The target is a cupin type-2 domain-containing protein from Pseudomonadota. The site is mostly strand surface, with a hydrophobic patch bordered by charged side chains.

Target sequence: MAGLNEHGHGTWDGIEREVLTPRIERQVVNGDALMMAKLFMKKGAFVATHSHPNEQFTVILSGRLLFRYGERLEHEAEVGPGGILHLPANLPHNALCLEDAVDLDIFTPPRSDWLEPGGNRYFEREPAEPARG

Starting minibinder: MMETYYIEIFMAEIDDEEDGTFFEMPLEHANEDDARDDAERSYNRAARYVDEDEILVIELADADGNELFYRANRETDIDFSGFQ

Backbone model:
Amino acid sequence: MAGLNEHGHGTWDGIEREVLTPRIERQVVNGDALMMAKLFMKKGAFVATHSHPNEQFTVILSGRLLFRYGERLEHEAEVGPGGILHLPANLPHNALCLEDAVDLDIFTPPRSDWLEPGGNRYFEREPAEPARG
Amino acid sequence: MMETYYIEIFMAEIDDEEDGTFFEMPLEHANEDDARDDAERSYNRAARYVDEDEILVIELADADGNELFYRANRETDIDFSGFQ
Repeated sequence: MAGLNEHGHGTWDGIEREVLTPRIERQVVNGDALMMAKLFMKKGAFVATHSHPNEQFTVILSGRLLFRYGERLEHEAEVGPGGILHLPANLPHNALCLEDAVDLDIFTPPRSDWLEPGGNRYFEREPAEPARG
Repeated sequence: MMETYYIEIFMAEIDDEEDGTFFEMPLEHANEDDARDDAERSYNRAARYVDEDEILVIELADADGNELFYRANRETDIDFSGFQ
């Protein structure tokens, strides 16, 4: 965790910016109980529908994202700068970037699935084998 | 009784269609009319952010792959036929 130790301070400039796709980059800061992630998304970028046990708050720092969420994706939120989205644990959701955006995601506990093989599969991945029959 | 529908959204720059994005999501609705309303609302919302040099296409399909709704902000040959 660049720029941060067990306690202290730093800047986002000191944190590695990981390229996930041609349209999405990410920076991650981990604590013991919390994770913060900044996502840099270009218009048209998307995060496929998924869920995770981590509770999430998302703050839009710039740009605009369209979220669908809920057990049947029945809720929609268009969120722009200064907007906040709260996603309880295990709630299905997705995102579509409407204007080049930077968002700040806050998770508890940290997203350990991002460290596993296939952990980035929801960032503009080709659809998995269809479950539809 | 809910049925599954699929919305696909394509976004690209006019001069760069081959690098556009295809975003698909499954949705649950009681009937086709509700699904079409959802797709039209989704189109209208996204279209507000599409510039004159960009392409937006939205298609709605049922579980059998039948097209129920199609709208594009300009004439294009984008095809969702791989959706089933």

The structures and binding effects described here all come from prediction, with none measured in a lab.

Initially, the binder's first two strands cover target G44, F46, N94 and L96, while its first helix runs past target L66, R68, E76, E78 and L98. This design is the first reference, meaning the best so far, on which each variant is built.

## Variant 1

With D19W, F23N, R41A and F83L, computed binding falls sharply. On the second strand, binder F23 covers target F46, N94 and L96, but the small, polar asparagine reaches only F46. The backbone hydrogen bond to target R23 and the salt bridge to target E76 also disappear, and the pose shifts.

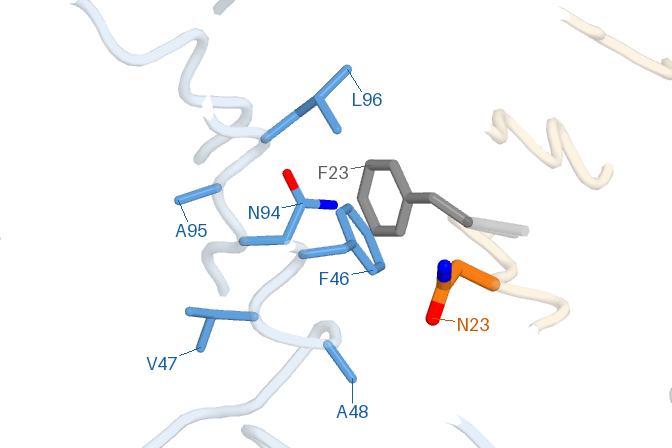
F23N near target F46, N94 and L96, with the old side chain gray, the new one orange and target residues blue. These views use one predicted model apiece and draw its polar contacts as dashes; some don't hold up in repeat predictions, and the text doesn't count them.

## Variant 2

F23M, D51E, A61L and Q84R make a better predicted binder, which becomes the reference. Methionine keeps all three of the phenylalanine's partners, and neighboring binder M25 now reaches target N94. A flexible chain may fit this patch better than a ring, though the edit isn't isolated. Binder E51 gives up the salt bridge to target K43, and the other two new residues make no steady contact.

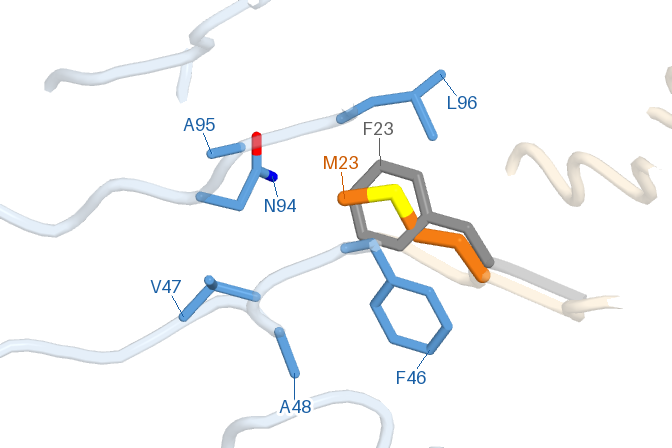
F23M beside target F46, N94 and L96.

## Variant 3

E28D and F83L leave computed binding about level, so the reference stays. The shorter acid still lies against target R72, and the binder's loop position 83 has almost no contact to lose.

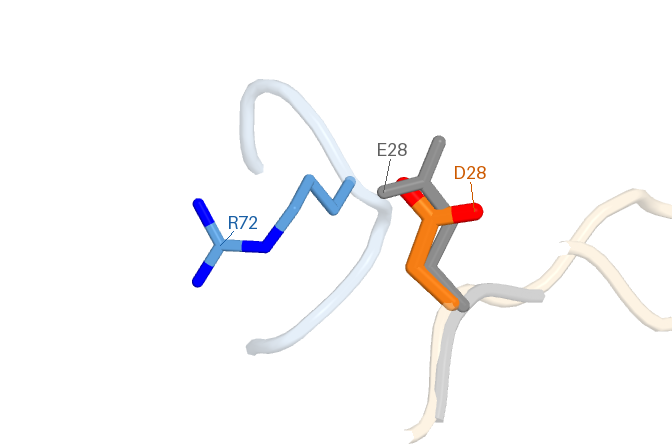
E28D next to target R72.

## Variant 4

Combining I7E, T21L, D38Y and A46V gives a much poorer predicted binder. Binder T21 rests against target R23, G44 and F46 and hydrogen-bonds to the G44 backbone. Leucine has no hydroxyl and retains only packing on G44, a plausible cause of the drop. The salt bridge to target R68 passes from binder position 38 to 7, while V46 gains contact with target L98.

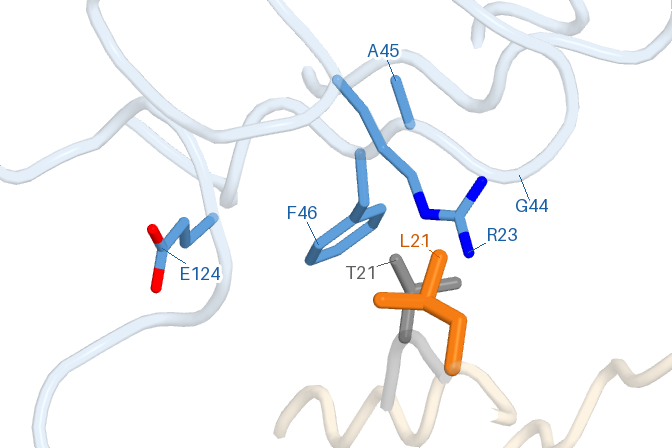
T21L with target R23, G44 and F46.

## Variant 5

Computed binding goes down with I7L and M23A. Binder position 7 only grazes target R68 either way, which points to the alanine. Its methyl group still meets target F46 but leaves N94 and L96 behind, so length seems to matter here.

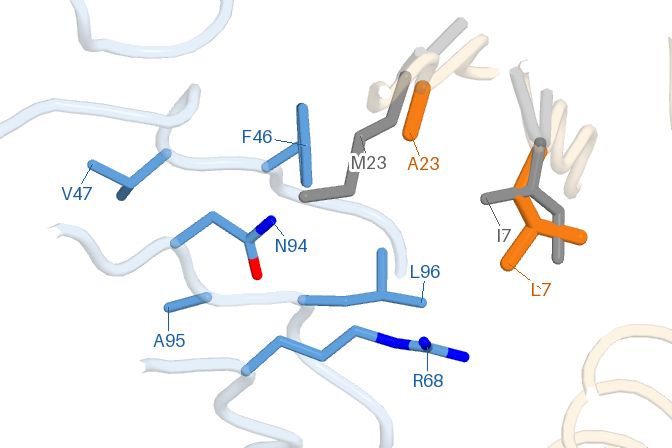
M23A and I7L with target F46, R68, N94 and L96.

## Variant 6

E28R, R45Q, Y49F and E51D yield a poorer predicted binder. On the helix, binder R45 bridges target E76 and E78, whereas neutral glutamine offers just a hydrogen bond to E76. Binder F49 keeps its packing but cannot hydrogen-bond to target R64 or E78. Binder R28 still touches target R72, and restoring the salt bridge from D51 to target K43 doesn't rescue the variant.

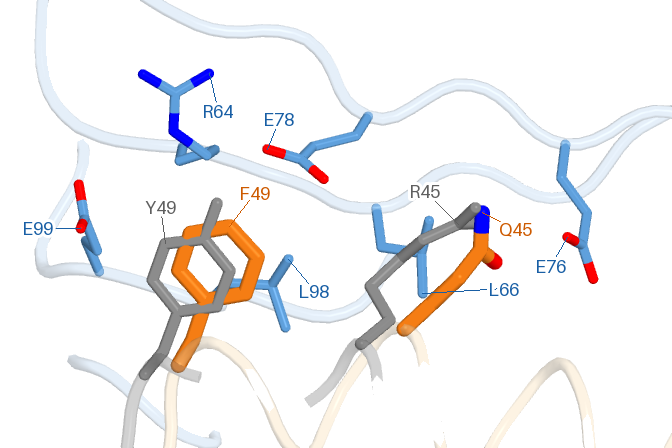
Y49F and R45Q facing target R64, E76 and E78.

## Variant 7

M11S and M23L send computed binding far down, and no reliable pose emerges. In the reference, both methionines touch target L96, with binder M11 also covering target K43 and G44. Serine probably removes too much nonpolar surface, and branched leucine may fit differently, but their effects can't be separated.

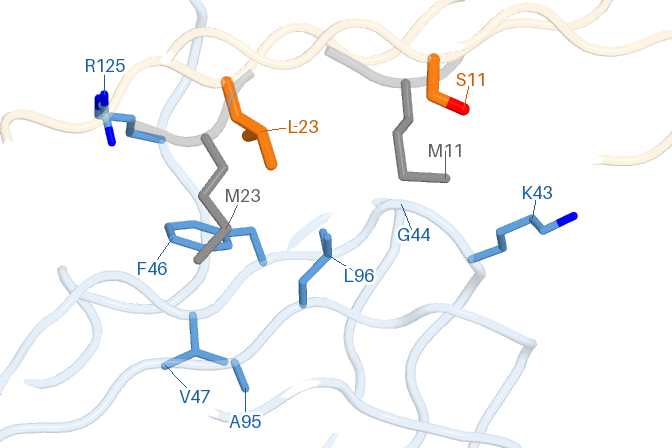
M23L and M11S near target K43, G44, F46 and L96.

## Variant 8

After D19S, E28V, E51Y and D64S, computed binding is essentially unchanged. Binder position 19 holds target R23 through a backbone hydrogen bond, which serine preserves. Binder V28 still meets target R72, Y51 only brushes target K43, and S64 stays off the interface.

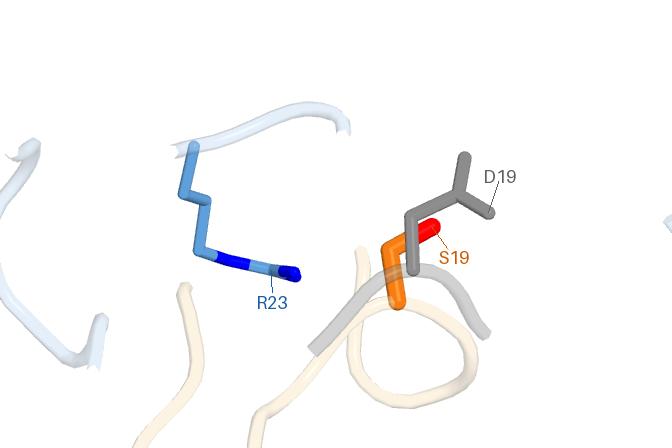
D19S beside target R23.

## Variant 9

R45L with A46R is a poorer predicted binder. Binder L45 packs against target L66 and L98 but forfeits the salt bridges to E76 and E78. The new arginine doesn't replace them, lying instead on target L66 and L96, where its charge is probably unwelcome.

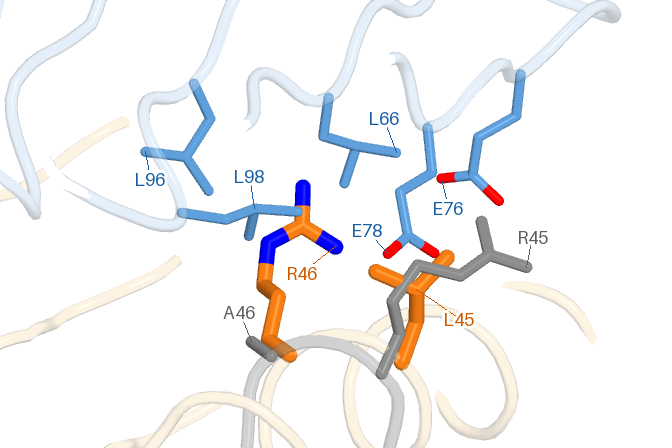
R45L and A46R among target L66, E76, E78, L96 and L98.

## Variant 10

E51P and E54Q make little difference to computed binding. Binder loop position 51 loses a marginal contact, and Q54 on the third strand replaces a salt bridge to target K43 with simple packing. That charge pair looks dispensable, although other polar contacts rearrange and may compensate.

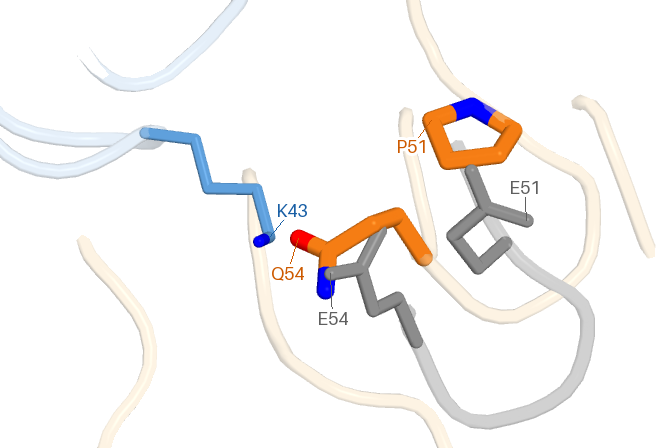
E54Q and E51P near target K43.

## Variant 11

T21K and R45N produce a far poorer predicted binder, with no dependable pose. Lysine puts a long, positive chain where threonine hydrogen-bonds near target R23. Asparagine removes the charge that pairs with target E76 and E78. Either could be responsible.

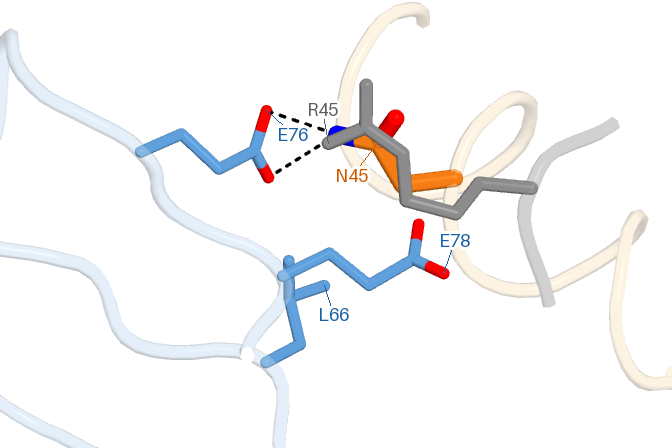
R45N with target L66, E76 and E78.

## Variant 12

Computed binding drops steeply with D19A, F22D, L27Q and D64S, and the model finds no convincing pose. Binder L27 normally rests on target R68, while F22 only skims target F46. Making both polar might destabilize the binder's second strand, but the contacts don't establish a cause.

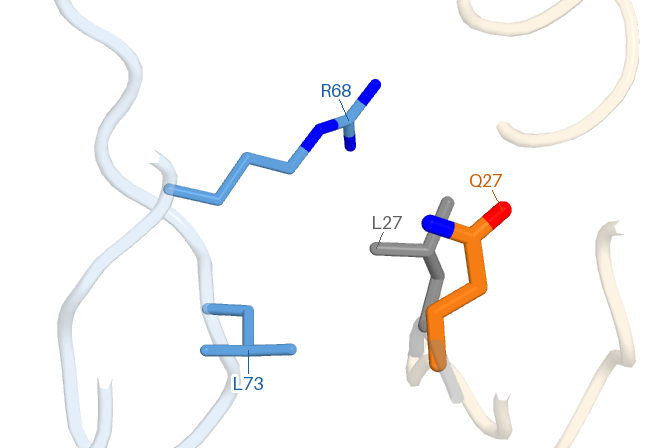
L27Q near target R68 and L73, with the variant laid onto the earlier design's pose.

## Variant 13

D19G and P26R raise computed binding, and both carry forward into the new reference. Glycine keeps the backbone hydrogen bond to target R23. Binder R26 hardly touches target L73, though neighboring L27 regains it as a few other contacts vanish. Removing proline may relax the strand, but the contacts don't clearly explain the gain.

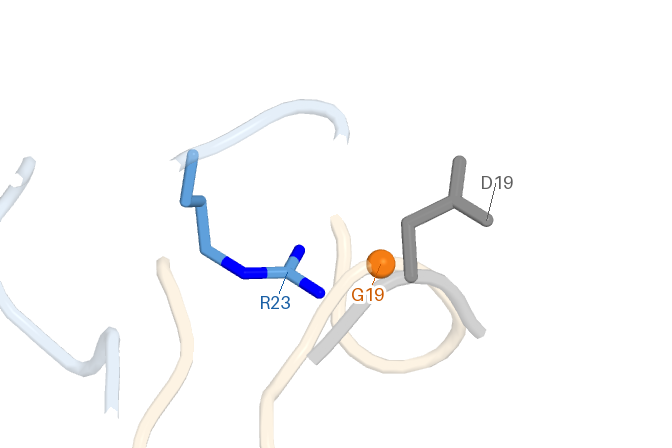
D19G beside target R23.

## Variant 14

With R48E and R84T, computed binding declines. Reversing the charge at binder helix position 48 breaks its salt bridge to target E78 and places an acid near an acid. That is the likelier cause, since the terminal T84 merely brushes target P130.

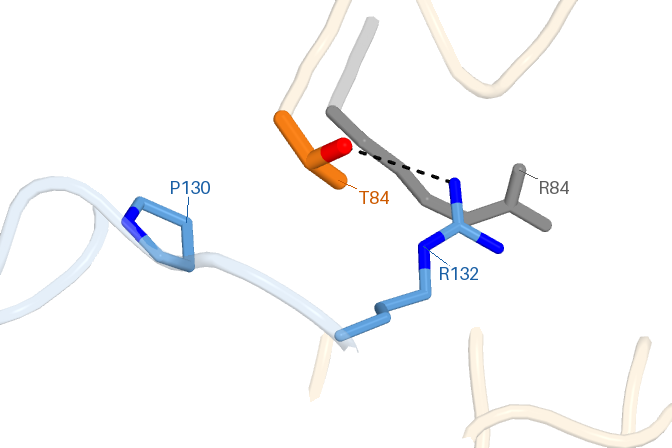
R84T near target P130 and R132.

## Variant 15

G19D, M25Y, Y49F and E54A give a comparable predicted binder, and the reference stands. Binder D19 adds a salt bridge to target R23, and Y25 hydrogen-bonds to target R68, while A54 loses the bridge to target K43. Binder F49 sheds its hydrogen bonds but still covers target R64, E78, L98 and E99. The ring may matter more than the hydroxyl, or gains may simply offset losses.

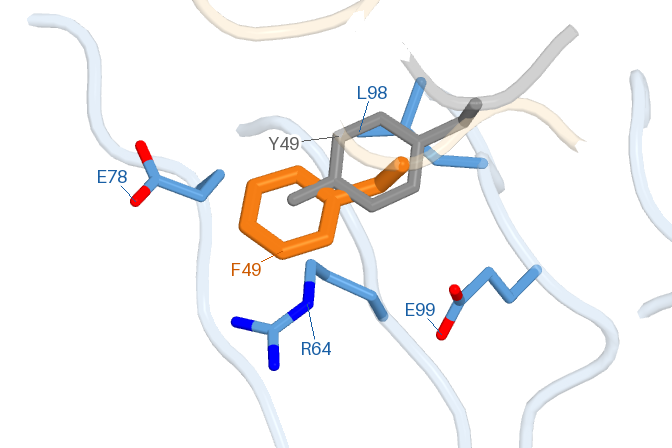
Y49F against target R64, E78, L98 and E99.

## Variant 16

F22W plus M23I is a much poorer predicted binder. Isoleucine, branched near the backbone, keeps target F46 but misses N94 and L96, while the tryptophan meets target P127. Binder I9 and M11 also leave target L96, and T21 loses its hydrogen bond, suggesting that the strands no longer seat properly.

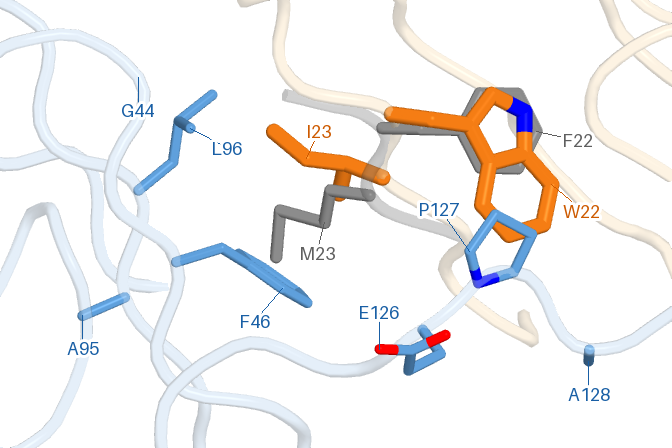
M23I and F22W near target F46, L96 and P127.

## Variant 17

D38N and E54R bring computed binding down heavily, leaving no trustworthy pose. The binder loses the acids that pair with target R68 and K43. Variants with glutamine or alanine at position 54 hold level, so suspicion falls on neutralizing D38, on repulsion between binder R54 and target K43, or on both.

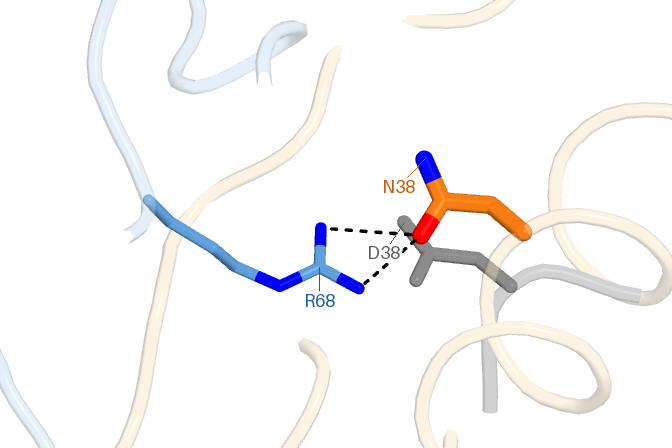
D38N beside target R68.

## Variant 18

Computed binding goes up with T21S and A46I, and this variant becomes the reference. Serine keeps the hydrogen bond to the target G44 backbone and still touches target R23 and F46. Binder A46 scarcely reaches target L98, whereas isoleucine packs against L66, L96 and L98. Filling that hydrophobic space is a likely benefit, although neither edit is tested alone.

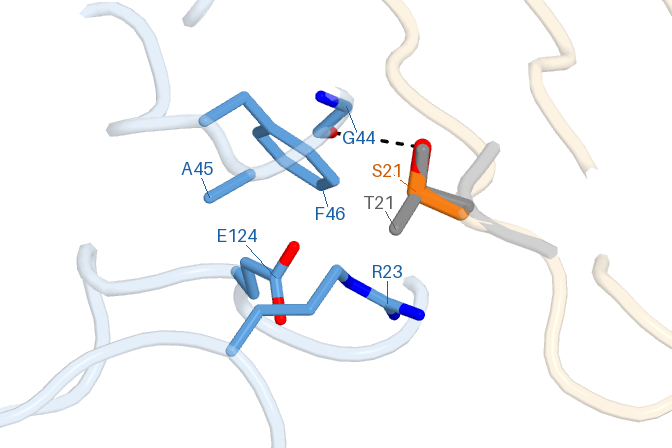
T21S with target R23, G44 and F46.

## What this target wants

Variant 18 is the best design overall and a far better predicted binder than the start. It carries D19G, T21S, F23M, P26R, A46I, D51E, A61L and Q84R.

Final sequence: MMETYYIEIFMAEIDDEEGGSFMEMRLEHANEDDARDDAERSYNRIARYVEEDEILVIELLDADGNELFYRANRETDIDFSGFR

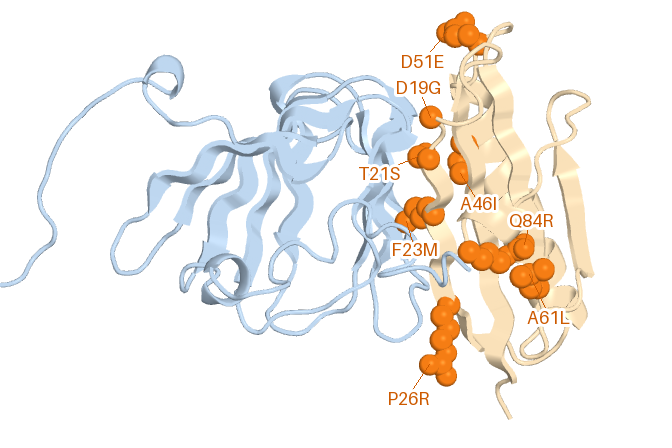
The final complex, with the target pale blue, the binder pale orange and side chains that differ from the start as orange spheres.

The predictions favor hydrophobic coverage around target L96 from binder I9, M11, M23 and I46, with unbranched methionine at 23 also spanning target F46 and N94. Binder position 21 does best with a small hydroxyl side chain that hydrogen-bonds to the target G44 backbone. Along the helix, they favor D38 opposite target R68, arginines at 45 and 48 opposite the target's E76/E78 pair, and an aromatic ring at 49.

Binder positions 28 and 51 appear tolerant. The changes to avoid, judging from combined edits, are short or branched residues at 23, serine at 11, bulky residues at 21, arginine at 46 or 54, and loss of the native charge at 38, 45 or 48.